# Designing a minibinder for ribosomal protein uL29

How can a small protein grip a helical surface where greasy side chains sit among charged ones? It must cover the nonpolar patches without stranding charges away from water. Here a 90-residue minibinder faces that problem on large ribosomal subunit protein uL29 from Chloroflexota.

Target: MNIEDVRKLNNEELLNEKESILKTIMENRFKHKSMQLSDTSQINKLRKDKARIMTVINERKIIEQLDVDEKENQDGQ

Starting binder: SPDFDPELWRYIESRYREIMKRAGVEVSPKMLALLKRAMKLLGAESAMQFKLFQVKLAKKGMKSEKDLDKPLDEFMAQVEKEAAAEAAAQ

All structures and binding effects here come from computer prediction, not experiment. Substitutions are always in the binder, and each variant is compared with the running best, initially the starting design.

## Arginine 22 to tyrosine

Q: How does an aromatic ring fare here in helix 1?

A: The variant is a poorer predicted binder and is dropped. Arg22 lies against target Leu66 and forms salt bridges with target Asp67 and Glu70. Tyrosine cannot pair with those charges, which may explain why no reliable complex emerges.

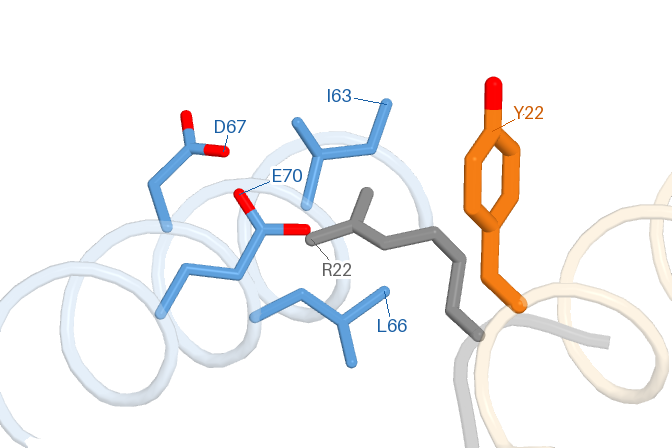
Arginine 22 to tyrosine near target Leu66, Asp67 and Glu70, with the old side chain gray, the new orange and target residues blue. Dashes in these pictures mark polar contacts in a single prediction; the discussion ignores those that don't recur across predictions.

## Glutamate 7 and arginine 15 to isoleucine, methionine 48 and leucine 52 to phenylalanine

Q: What follows from making helices 1 and 3 more hydrophobic?

A: Predicted affinity is lower, so the starting design stays. The original residues touch target Ile3, Glu59, Asn58 and Ile62, respectively. Their replacements cannot be placed confidently, and none can be blamed individually.

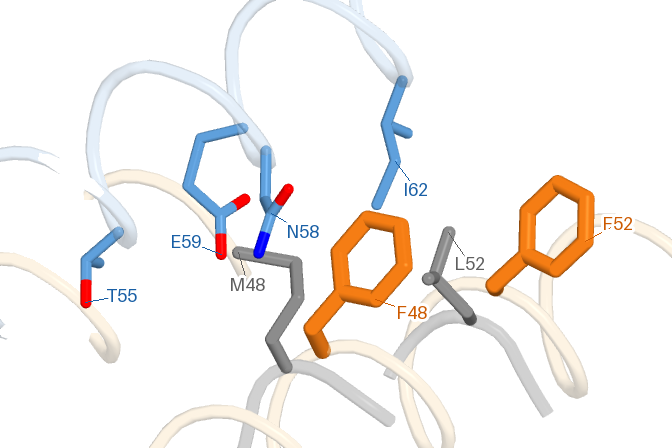
Methionine 48 and leucine 52 to phenylalanine, with target Thr55, Asn58, Glu59 and Ile62.

## Tryptophan 9 to phenylalanine, lysine 59 to asparagine

Q: What do smaller side chains do in helices 1 and 3?

A: The pair is expected to enhance affinity and is carried forward. Position 9 has no stable target contact either way. Asn59 gives up lysine's salt bridge to target Asp69 and only brushes target Gln65 and Leu66, while binder Val55 gains contact with that glutamine. These contacts do not clearly explain the gain.

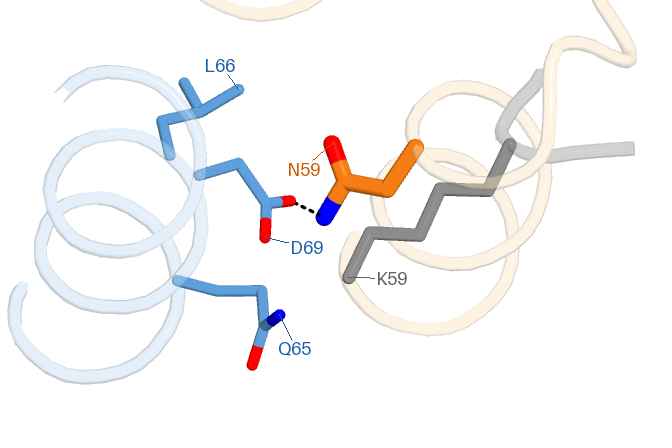
Lysine 59 to asparagine, with target Gln65, Leu66 and Asp69.

## Isoleucine 19 to proline, arginine 22 to glutamine

Q: How does helix 1 take these substitutions?

A: The variant scores far below the running best and is discarded. Ile19 grazes target Glu59, Ile62 and Leu66, and Arg22 pairs with target Asp67. Proline may distort the helix, glutamine removes the charge, and no dependable binding mode is found.

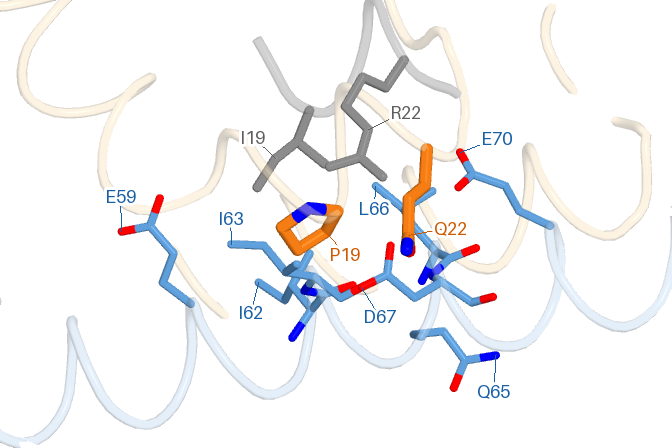
Isoleucine 19 to proline and arginine 22 to glutamine, overlaid on the earlier pose near target Ile62, Leu66 and Asp67.

## Isoleucine 19 and leucine 52 to glutamine, methionine 48 to lysine, lysine 51 to arginine

Q: What happens when the middle of the interface becomes more polar?

A: Predicted affinity is much lower, and the running best stands. Ile19, Lys51 and Leu52 surround target Ile62, while Met48 covers target Thr55, Asn58 and Glu59. The new placement is uncertain, plausibly because polar groups cover this patch poorly.

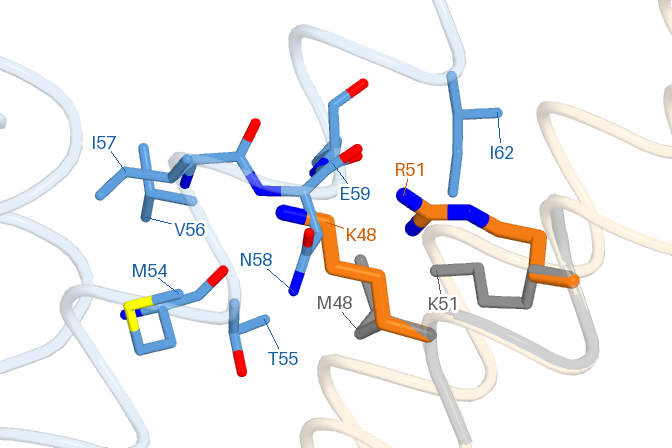
Methionine 48 to lysine and lysine 51 to arginine, overlaid on the earlier pose near target Thr55, Asn58, Glu59 and Ile62.

## Tyrosine 11 and alanine 44 to glycine, arginine 22 to glutamate, lysine 56 to arginine

Q: What comes of combining glycines with a charge reversal?

A: This much poorer predicted binder is rejected, and its geometry is unresolved. It loses Tyr11, which contacts target Ile3, Arg7 and Thr55 and hydrogen-bonds to the arginine. Glu22 could also repel target Asp67, and glycines may loosen the helices.

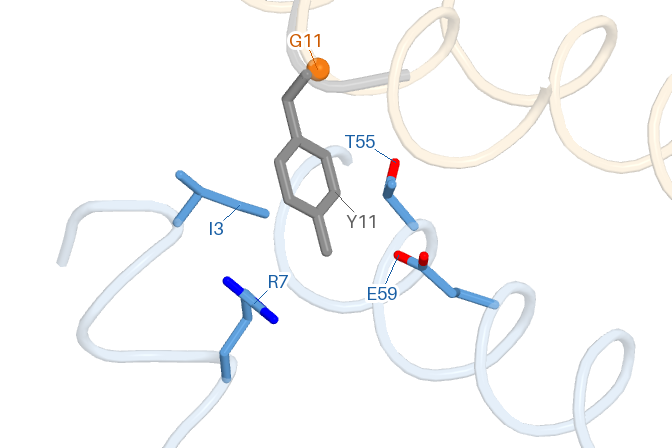
Tyrosine 11 to glycine, overlaid on the earlier pose with target Ile3, Arg7, Thr55 and Glu59.

## Leucine 52 to tryptophan

Q: How does a large ring fare in helix 3?

A: Predicted affinity is essentially unchanged, so leucine stays. Tryptophan keeps leucine's contacts with target Ile62 and Gln65 and adds target Lys61. However, binder Arg15 loses its salt bridge to target Glu59, so gains and losses may cancel.

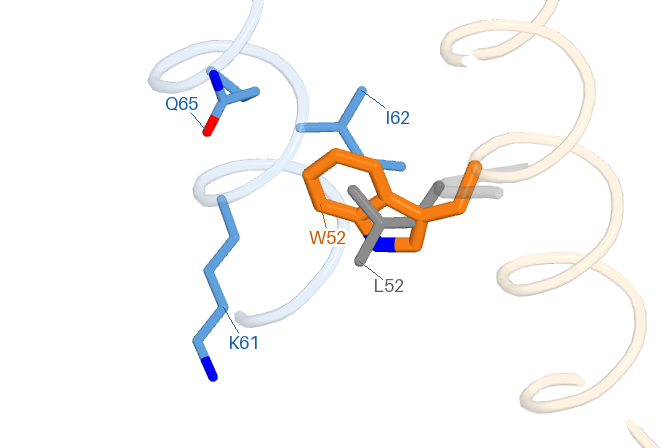
Leucine 52 to tryptophan, with target Lys61, Ile62 and Gln65.

## Leucine 8 to phenylalanine, isoleucine 19 to valine, alanine 44 to leucine, leucine 52 to isoleucine

Q: What does reshaping these nonpolar side chains do?

A: It is expected to reduce affinity sharply and is not kept. Leu8 rests on target Ala51 and Thr55, where a ring might crowd, and Val19 has less reach toward target Ile62. Without a trustworthy modelled complex, these remain guesses.

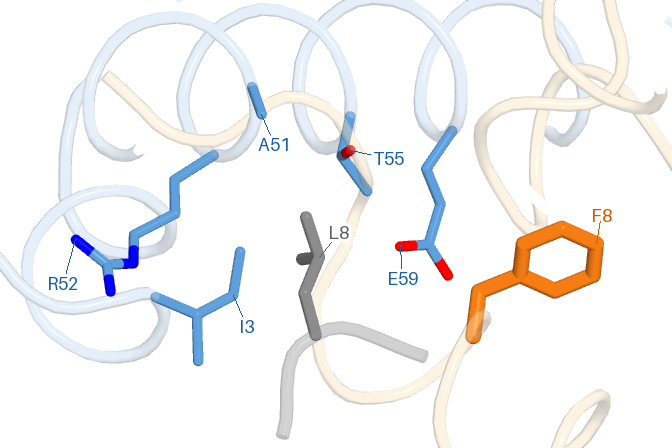
Leucine 8 to phenylalanine, overlaid on the earlier pose near target Ala51, Arg52 and Thr55.

## Isoleucine 19 to glycine, glutamate 45 to leucine, lysine 56 to valine, asparagine 59 to aspartate

Q: How do substitutions at mostly light contacts add up?

A: The variant scores well below the running best and is set aside, with no convincing docked arrangement. Glu45 only skims target Met54 and Asn58, while Lys56 meets target Gln65. Gly19 may weaken its helix, and Asp59 could clash electrostatically with target Asp69.

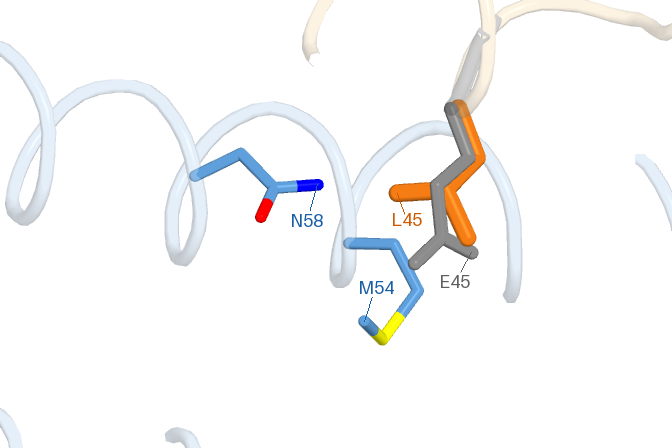
Glutamate 45 to leucine, overlaid on the earlier pose with target Met54 and Asn58.

## Leucine 8 to histidine, isoleucine 19 to arginine, glutamate 45 to aspartate, leucine 52 to isoleucine

Q: What is the effect of this set across helices 1 and 3?

A: Predicted affinity is far lower, so nothing carries forward. His8 and Asp45 hydrogen-bond to target Thr55 and Asn58, respectively, but the binder shifts. Arg19 finds no lasting partner, and binder Ile12 and Met48 leave target Thr55. The new bonds apparently cannot replace the lost packing.

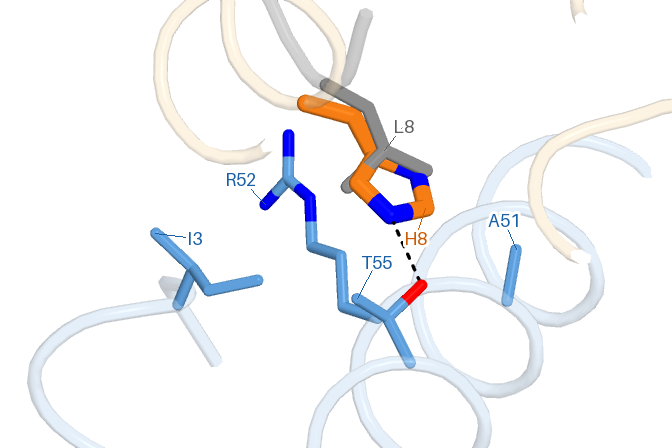
Leucine 8 to histidine, with target Ile3, Ala51, Arg52 and Thr55.

## Phenylalanine 4 to isoleucine, leucine 52 to glutamine, asparagine 59 to lysine, glutamine 90 to serine

Q: What happens when both end loops change along with helix 3?

A: The result is a far poorer predicted binder, without a credible placement, and it is dropped. Phe4 and Gln90 have no regular target contact. Putting polar Gln52 where leucine covers target Ile62 is a plausible cause, though not an isolated one.

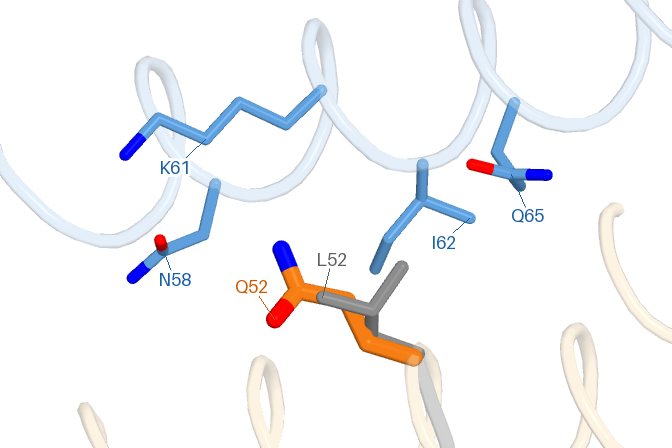
Leucine 52 to glutamine, overlaid on the earlier pose near target Lys61, Ile62 and Gln65.

## Aspartate 5 to glutamate, tyrosine 11 to glutamine, arginine 15 to phenylalanine, alanine 44 to leucine

Q: What follows when helix 1 loses one ring and gains another?

A: The variant scores level with the running best and is not adopted. Glu5 preserves the salt bridge to target Arg52, and Gln11 keeps the hydrogen bond to target Arg7 but leaves target Thr55. Phe15 trades a salt bridge with target Glu59 for packing on target Ile62 and Ile63, and Leu44 reaches target Ala51. These exchanges seem to balance.

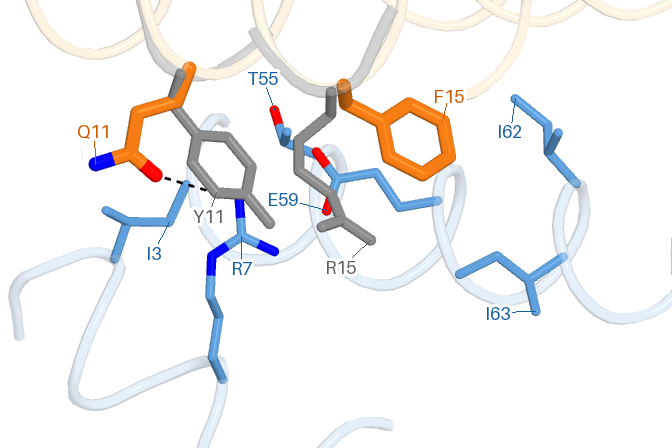
Tyrosine 11 to glutamine and arginine 15 to phenylalanine, with target Ile3, Arg7, Thr55, Glu59, Ile62 and Ile63.

## Lysine 51 to isoleucine

Q: What does removing this charge from helix 3 do?

A: It gives a better predicted binder, which becomes the running best. Both side chains lean on target Ile62, and the lysine has no salt bridge in the preceding model. Isoleucine probably suits this nonpolar neighbor because it brings no charge to be shielded from water.

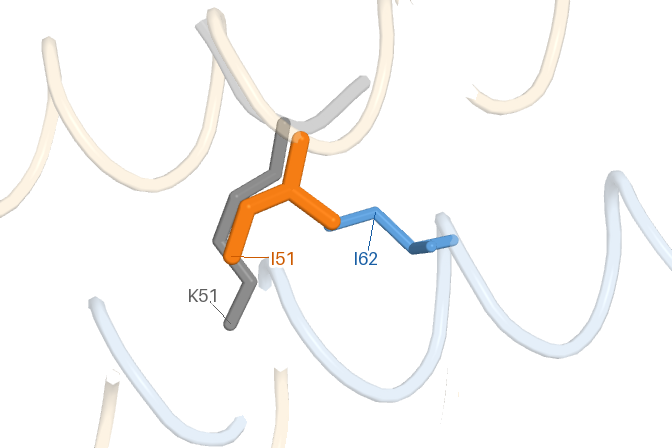
Lysine 51 to isoleucine, with target Ile62.

## Asparagine 59 to lysine, lysine 81 to alanine

Q: How does restoring the original lysine fare alongside a helix 4 substitution?

A: Predicted affinity holds steady, as does the running best. Lys59 exchanges asparagine's hydrogen bond to the target Gln65 backbone for a salt bridge with target Asp69, apparently an even trade. Position 81 makes no persistent target contact.

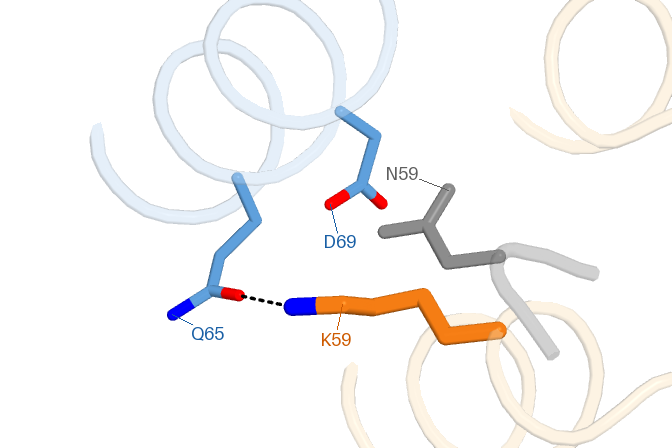
Asparagine 59 to lysine, with target Gln65 and Asp69.

## Isoleucine 19 to phenylalanine, glutamine 49 and asparagine 59 to lysine, leucine 52 to tryptophan

Q: What do added rings and positive charges do together?

A: Predicted affinity is higher, and the whole set is kept. Phe19 extends isoleucine's contact with target Ile62 and Leu66 to target Glu59 and Ile63. Trp52 adds target Lys61, Lys59 pairs with target Asp69 and Glu72, and Lys49 has no firm contact. Since Trp52 and Lys59 appeared in neutral variants, Phe19 is a plausible contributor, but no variant isolates it.

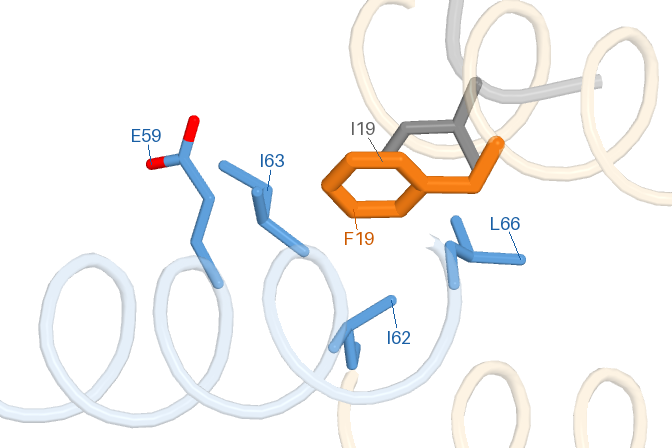
Isoleucine 19 to phenylalanine, with target Glu59, Ile62, Ile63 and Leu66.

## Leucine 8 to glutamate, tyrosine 11 to tryptophan

Q: How does helix 1 take an acid and a larger ring?

A: The pair is expected to reduce affinity greatly and is rejected. Glu8 abandons target Ala51 and Thr55 to pair with target Arg52, which binder Asp5 loses. Trp11 keeps tyrosine's packing but not its hydrogen bonds to target Arg7 and Glu59. Either loss could matter.

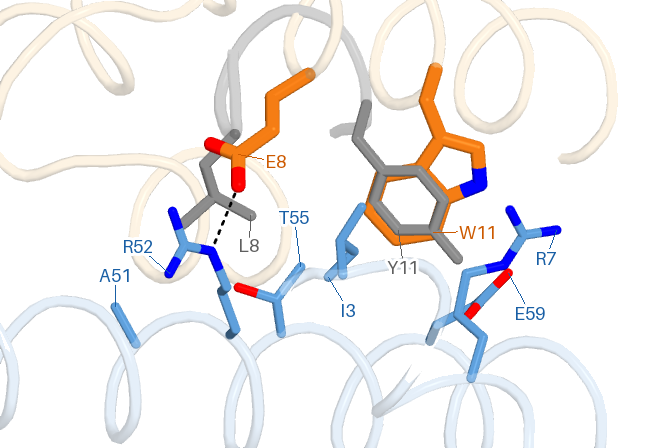
Leucine 8 to glutamate and tyrosine 11 to tryptophan, with target Ile3, Arg7, Ala51, Arg52, Thr55 and Glu59.

## What the target wants

The overall best carries Phe9, Phe19, Lys49, Ile51 and Trp52, with Lys59 restored. Its interface is modelled confidently, and its predicted affinity is far higher than the starting design's.

Final binder: SPDFDPELFRYIESRYREFMKRAGVEVSPKMLALLKRAMKLLGAESAMKFIWFQVKLAKKGMKSEKDLDKPLDEFMAQVEKEAAAEAAAQ

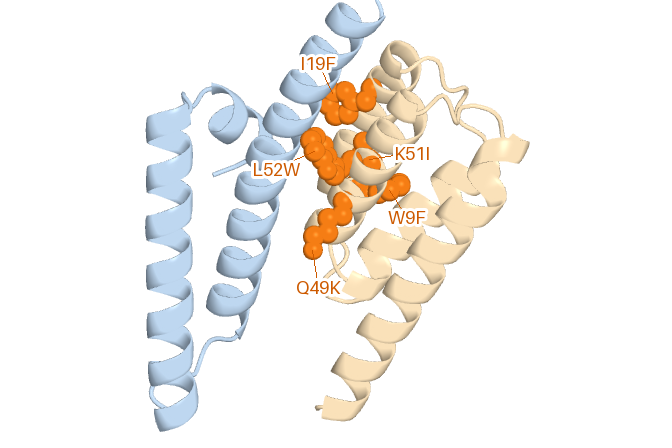
The final complex, with the target pale blue, the binder pale orange and side chains that differ from the start as orange spheres.

The predictions favor nonpolar cover over target Ile62 and Leu66, supplied by binder Phe19, Ile51, Trp52 and Val55; leucine also serves at 52. Around target Thr55 they favor binder Leu8, Ile12 and Met48, with Tyr11 both packing and hydrogen-bonding.

Complementary charges suit the ends: binder Asp5 or Glu5 for target Arg52, and binder Arg22 for target Asp67 and Glu70. Binder position 59 accepts lysine or asparagine.

The predictions argue against replacing binder Arg22. With less certainty, since these substitutions come in groups, they also disfavor glycine or proline in the contact helices and polar side chains at binder positions 8, 19 and 52.